The starting design was a 93-residue minibinder that laid three strands against a patch of helix, strand and loops on its target, peptidase inhibitor I78 from Sphingomonas. All structures and binding outcomes here were predicted by computation, and none came from an assay.

Target sequence: MNKALIAALPLIALAGCVDDRPGMPGPPSHRQCRAEAAQRFVGMPFTPQLQRRAQQAARARTVRVLYPGQPATMDYRIDRLNIMIGERNIVRSLSCG

Starting binder sequence: SKEVRKLLKELARLVRLFSGGRKANFEVLKAGDNGWAFVAIINGKVKFKHFAKKSELEKALKKIEKFLKKNLGISSKDFEEIKKLIIELVENQ

The predicted pose of the binder on its target:
Amino acid sequence: MNKALIAALPLIALAGCVDDRPGMPGPPSHRQCRAEAAQRFVGMPFTPQLQRRAQQAARARTVRVLYPGQPATMDYRIDRLNIMIGERNIVRSLSCG
Amino acid sequence: SKEVRKLLKELARLVRLFSGGRKANFEVLKAGDNGWAFVAIINGKVKFKHFAKKSELEKALKKIEKFLKKNLGISSKDFEEIKKLIIELVENQ
Repeated sequence: MNKALIAALPLIALAGCVDDRPGMPGPPSHRQCRAEAAQRFVGMPFTPQLQRRAQQAARARTVRVLYPGQPATMDYRIDRLNIMIGERNIVRSLSCG
Repeated sequence: SKEVRKLLKELARLVRLFSGGRKANFEVLKAGDNGWAFVAIINGKVKFKHFAKKSELEKALKKIEKFLKKNLGISSKDFEEIKKLIIELVENQ
């Protein structure tokens, strides 16, 4: 009867379950940007601090800042906040996509 | 839309006219599905900003009137024309 055989079985079983964590909640999701939660920033002068606060309020994973005359891709990204800036550096609109 | 842009231009024109030709703009910006930002720009700087839902418009108009009277000398009589444009912008955006 070999003590080494018993010790090897428990280690293999524990290591084999590392990638599957049933019942553990995932991290909070940023899959869905919610621009409605950031609308109070419309009409404010644009700053890096405003960008950060608007992103946090919208729960957006990424941010795209658009200036007058800047082309934008037509792709839709569920987790992206679009901040559209007017001519006087004023936030004109906030939307997800 | 063309109609909204025309209303915004007229609003800016009246604010400048009633303030005696000061370098001033006033803008009504739609802020999501349920809100509006009212912004006054004097000499290129934002001097007034107020966010309100449509249901809060009457209170917002009182704040706007108070600001325009105090800072641009716009009379209550002249504000009635500005108020009509603000209401129309809120109703048509």

Binder residues L29, A31 and A37 gathered around target V42, while binder V39, K49 and F51 covered its neighbours. A second stretch of the target, R88, I90 and R92, met the binder's E27, I41 and V46. Each design below mutated the incumbent, the best binder up to that point.

The first design carried A31V, on the binder's first strand, where alanine rested against target V42. Predicted affinity was lower, and the start remained the incumbent. No reliable pose emerged, but a branched side chain may have been too bulky there.

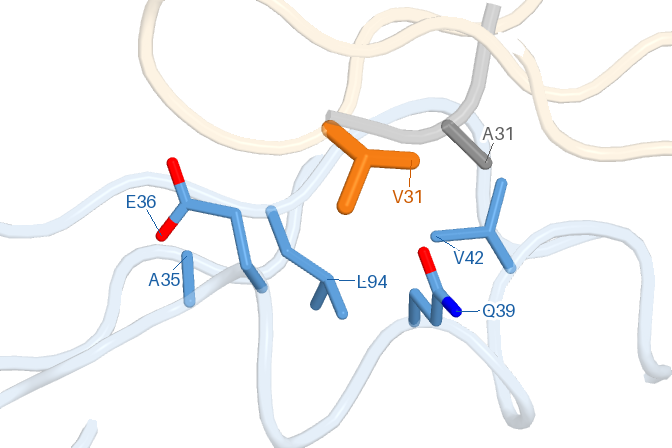
A31V beside target Q39 and V42, with the old side chain in gray, the new one in orange and target residues in blue. Here and below, any dashes link polar atoms that lie close in one sampled model; the text goes by what most predictions agree on, which may be fewer bonds.

G32H replaced a loop glycine that made a backbone hydrogen bond to target Q39. The design ranked lower and was dropped. Its placement was uncertain, though the loop may depend on glycine's small size or backbone freedom.

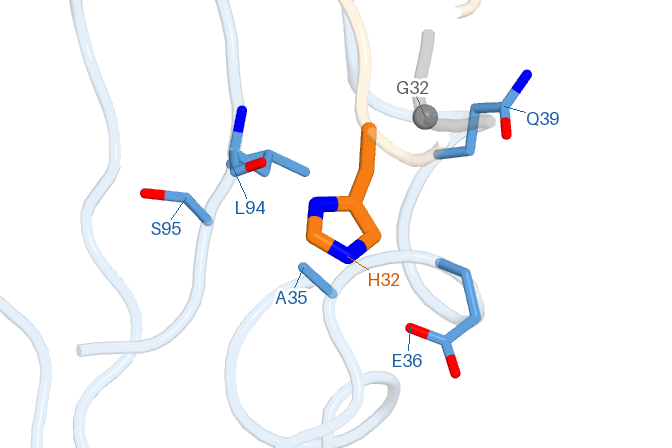
G32H with target A35, E36 and Q39.

L29A and A31D together changed two first-strand residues that touched target V42. The pair came out behind in the prediction, without a dependable pose. Trimming the leucine and putting a charge beside a valine could each have spoiled a nonpolar contact.

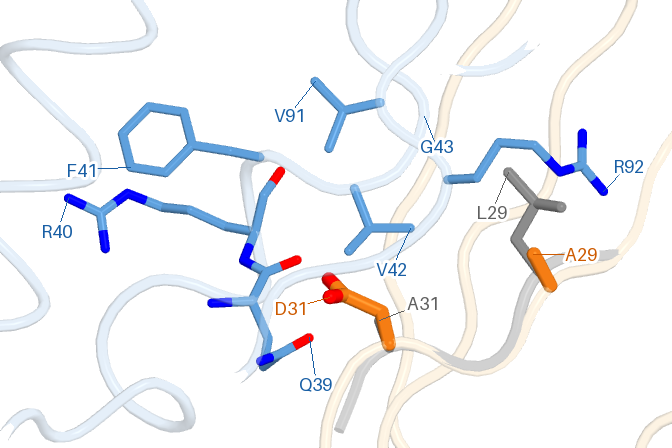
L29A and A31D laid onto the incumbent's pose, near target V42, G43 and R92.

K49E reversed the charge of a third-strand lysine that lay along target G43 and M44. It was expected to reduce affinity and was not kept. The complex could not be modelled with confidence, but a carboxylate would plausibly suit the backbone carbonyls of this target loop poorly.

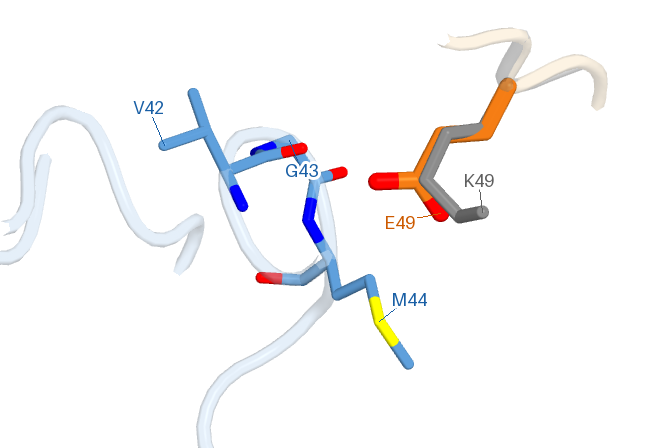
K49E laid onto the incumbent's pose, beside target V42, G43 and M44.

K49R exchanged the same lysine, against target G43 and M44, for arginine. Predicted affinity was much higher, and this design became the incumbent. Arginine kept both contacts and added hydrogen bonds to the backbone of target R40 and V42. Its guanidinium group can donate to several carbonyls at once, which probably anchored the strand to the target.

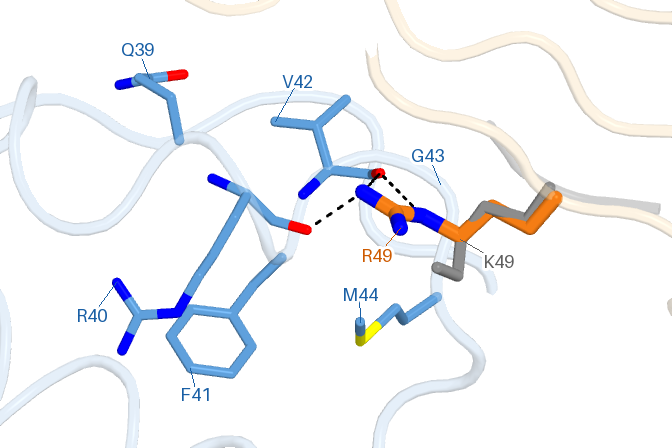
K49R with the target stretch from Q39 to M44.

F51M, also on the third strand, replaced a phenylalanine that leaned on target Q39 and R40. The design ranked higher, so M51 was carried forward with R49. Methionine touched only R40, and elsewhere binder R16 came close to the like charge of target R88. Neither change explained the gain, although a flexible chain may have fitted more easily than a rigid ring.

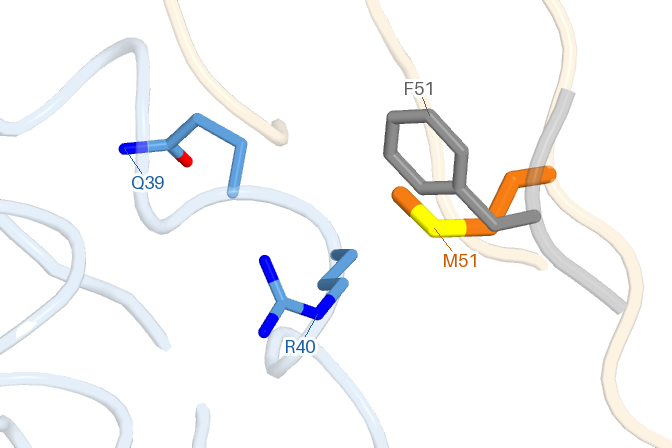
F51M beside target Q39 and R40.

D33K reversed the charge of a loop aspartate that had no steady target contact in the incumbent. Predicted affinity was about the same, and aspartate stayed. The lysine residue made a backbone hydrogen bond to target E36, apparently worth little in this loop.

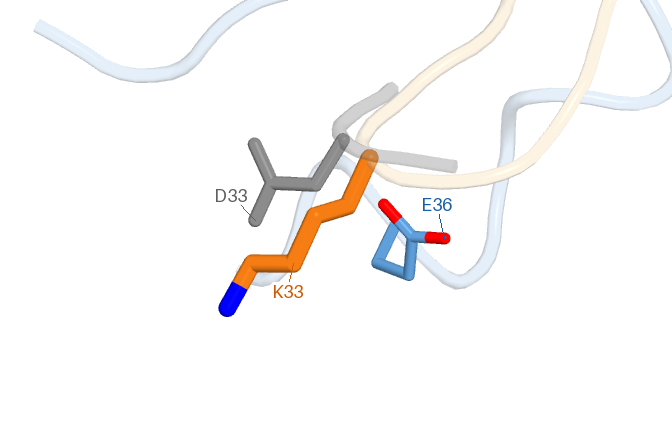
D33K with target E36.

A31L and R49M altered the alanine against target V42 and the arginine bonded to the backbone of target R40 and V42. This design came out far behind in the prediction and had no trustworthy pose. Methionine cannot supply arginine's hydrogen bonds, and leucine may have crowded V42, but the two effects could not be separated.

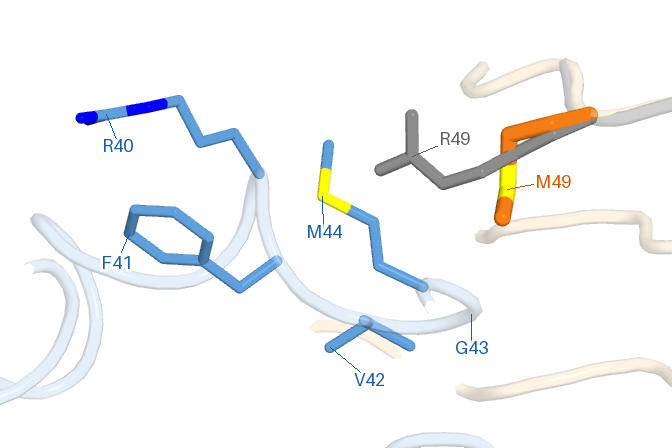
R49M laid onto the incumbent's pose, along target R40 to M44.

V39L lengthened a second-strand valine that sat over target G43. It ranked lower, and valine was retained. Leucine still touched G43, but binder N25 lost target R88, binder V46 lost target P45, and binder R16 was no longer near R88. The longer side chain may have nudged the sheet out of position.

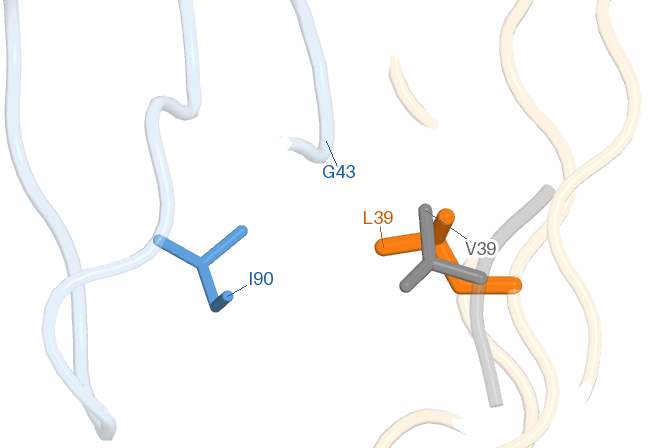
V39L with target G43 and I90.

In the next design, A31M changed the alanine facing target V42, and R49A changed the arginine that held the target backbone and covered G43 and M44. Predicted affinity was far lower, with the binding geometry unresolved. Losing the arginine's hydrogen bonds and adding bulk beside V42 were both plausible causes.

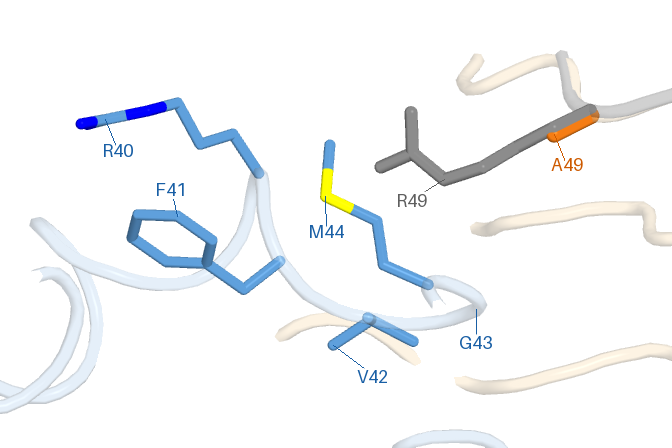
R49A laid onto the incumbent's pose, along target R40 to M44.

G32H was paired with A37Y, changing the glycine bonded to target Q39 and a second-strand alanine against target V42. The design ranked far lower. Histidine kept the backbone bond and touched target A35, E36 and Q39, while tyrosine touched Q39 and V42 and bonded to the Q39 backbone. However, binder A31 lost V42 and binder M51 lost target R40, suggesting that the larger residues made their contacts by displacing better ones.

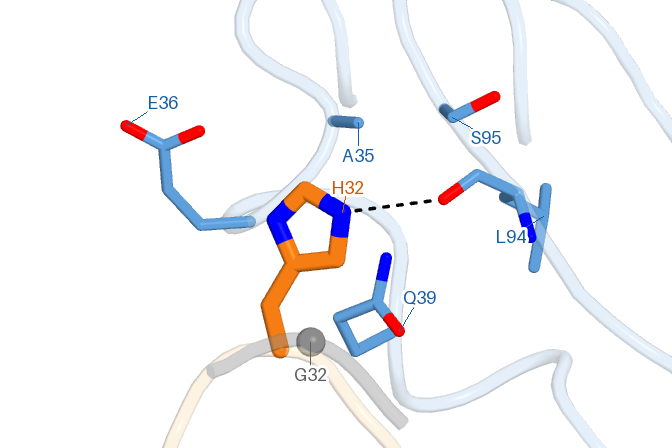
G32H among target A35, E36, Q39 and L94.

I41K put lysine in place of a second-strand isoleucine that lay against target R88. The mutation was expected to reduce affinity sharply. No reliable pose was obtained, but a positive charge beside that arginine would probably be repelled where a hydrocarbon could pack.

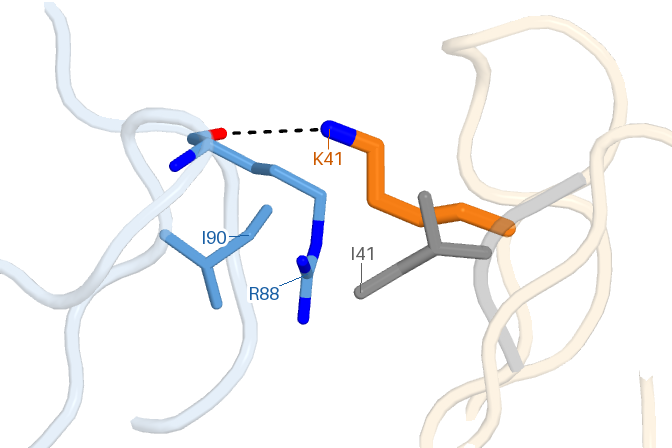
I41K beside target R88 and I90.

N25E and L29F changed the first strand, where asparagine touched target R88 and leucine touched target V42 and R92. Together they came out far behind in the prediction, and the binder could not be placed confidently. The ring may have fitted poorly next to V42, though the glutamate could also have been responsible.

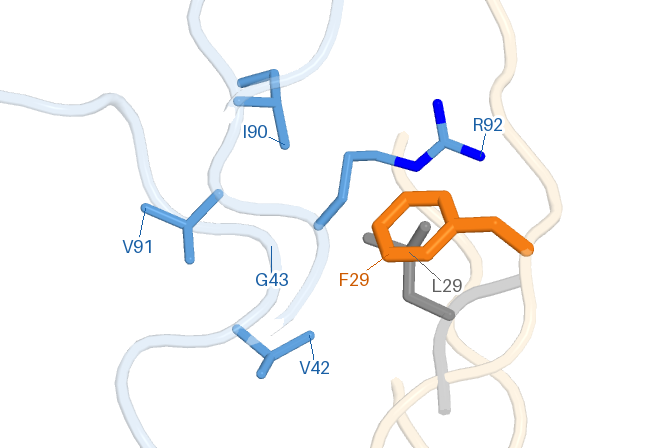
L29F with target V42, I90 and R92.

E27D shortened a first-strand glutamate that formed a salt bridge with target R88. The design ranked about level with the incumbent, which kept its glutamate. Aspartate made no lasting target contact, so that bridge seemed to contribute little, as is common for ion pairs open to water.

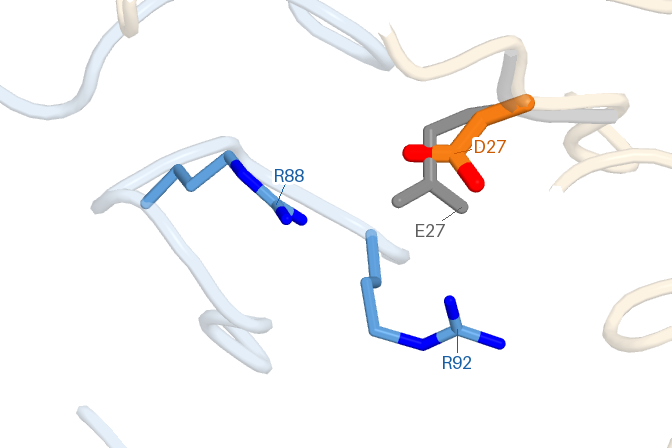
E27D with target R88 and R92.

R49E and M51E placed two acids on the third strand, replacing the arginine bonded to the target backbone and the methionine against target R40. Predicted affinity was much lower, and the pose was uncertain. Glutamate cannot donate arginine's hydrogen bonds, in keeping with the result for K49E, but the share owed to M51E was unknown.

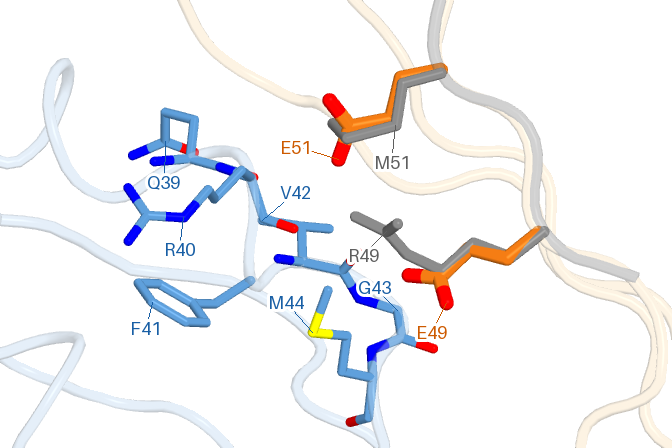
R49E and M51E laid onto the incumbent's pose, along target Q39 to M44.

N25R and A31D replaced the asparagine touching target R88 and the alanine touching target V42. The combination ranked far lower and gave no dependable complex. Repulsion between arginines and the cost of burying an acid against valine might both have contributed.

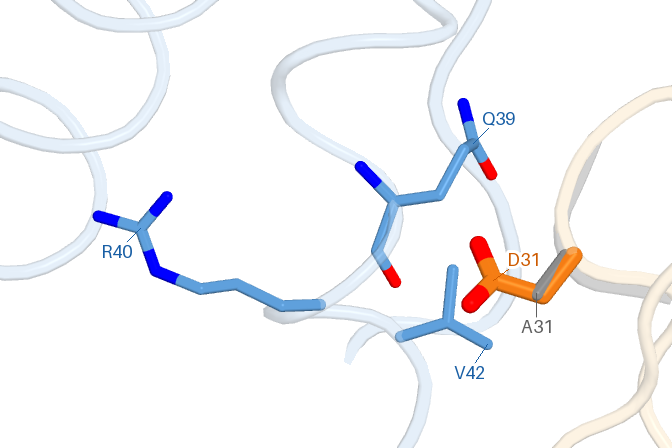
A31D laid onto the incumbent's pose, near target Q39, R40 and V42.

A31Y, on its own, put an aromatic ring where alanine met target V42. It was expected to reduce affinity greatly. Tyrosine kept the V42 contact and reached target Q39, so the contacts alone did not account for the loss. Taken with A31V, the result suggested a site suited to a very small side chain.

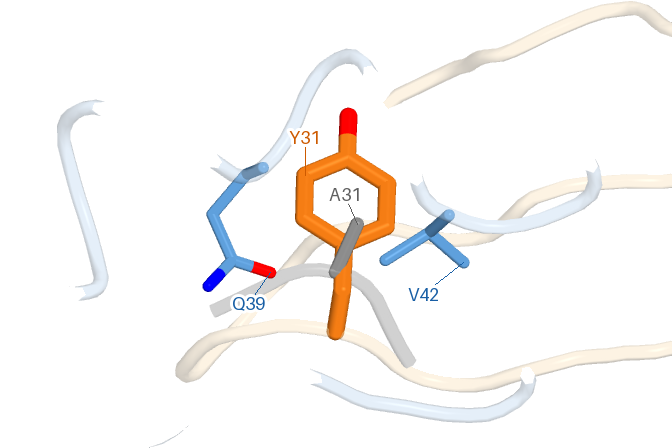
A31Y beside target Q39 and V42.

M51Y substituted tyrosine for the methionine resting on target R40. The design came out far behind in the prediction. Tyrosine touched target Q39 and R40, as phenylalanine had, and binder I41 gained target I90, but binder N25 and L29 lost target R88 and R92 respectively. Both rings fared worse than methionine here, perhaps because they changed how the sheet was seated.

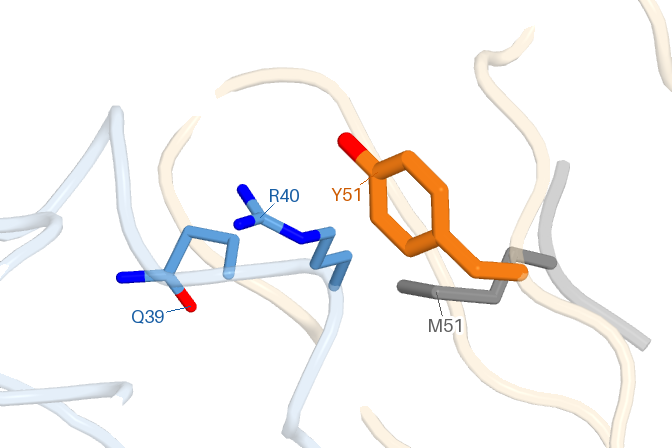
M51Y beside target Q39 and R40.

L8E and I41L changed a first-helix leucine that only grazed target R92 and the isoleucine against target R88. Predicted affinity was higher, and both mutations were kept. Glutamate formed a salt bridge with R92, the new leucine touched target I90 as well as R88, and binder R16 no longer sat near R88. Better charge pairing, better packing or both could have produced the gain, since neither mutation was tried alone.

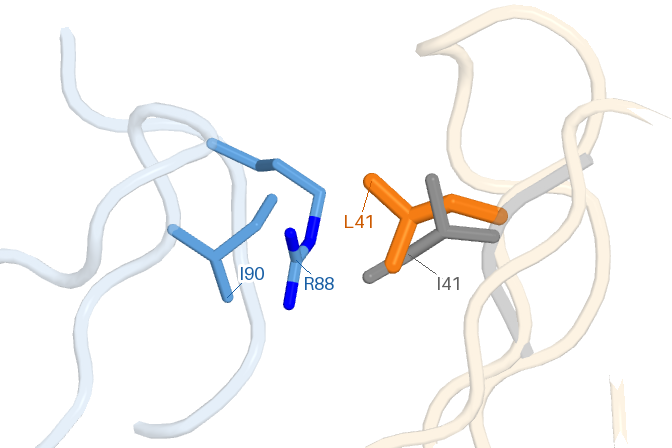
I41L with target R88 and I90.

That design, carrying L8E, I41L, K49R and F51M, was the best overall. It ranked far higher than the start, and its interface was predicted with confidence.

Final binder sequence: SKEVRKLEKELARLVRLFSGGRKANFEVLKAGDNGWAFVALINGKVKFRHMAKKSELEKALKKIEKFLKKNLGISSKDFEEIKKLIIELVENQ

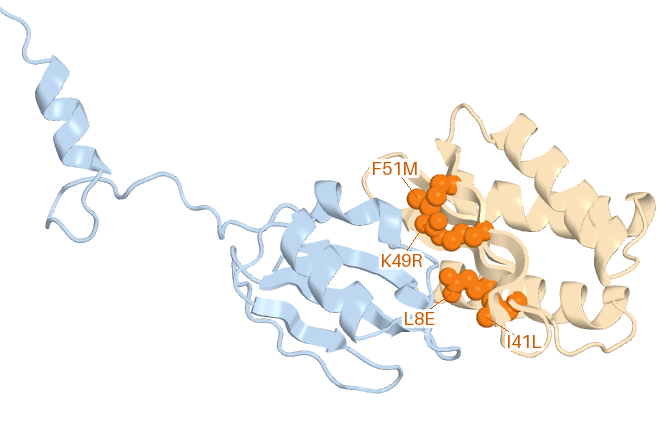
The final complex, with the target in pale blue, the binder in pale orange and side chains that differ from the start as orange spheres.

Above all, the predictions favored arginine at binder position 49, where it bonded to the backbone of target R40 and V42 and covered G43 and M44. Around target V42 and G43 they favored a close nonpolar fit from binder L29, A31, A37 and V39, with G32 bonding to target Q39, although positions 29 and 37 were changed only alongside other mutations. Against target R40, methionine at binder position 51 was preferred to either aromatic residue tried.

At the target's R88, I90 and R92, the favored combination was leucine at binder position 41 with glutamate at position 8. Binder E27 bridged both arginines in the final model, though shortening it earlier had made little difference. The predictions argued against extra bulk at binder positions 31, 32 and 39, an acid at 49, lysine at 41 and a ring at 51, even where a larger side chain touched more of the target.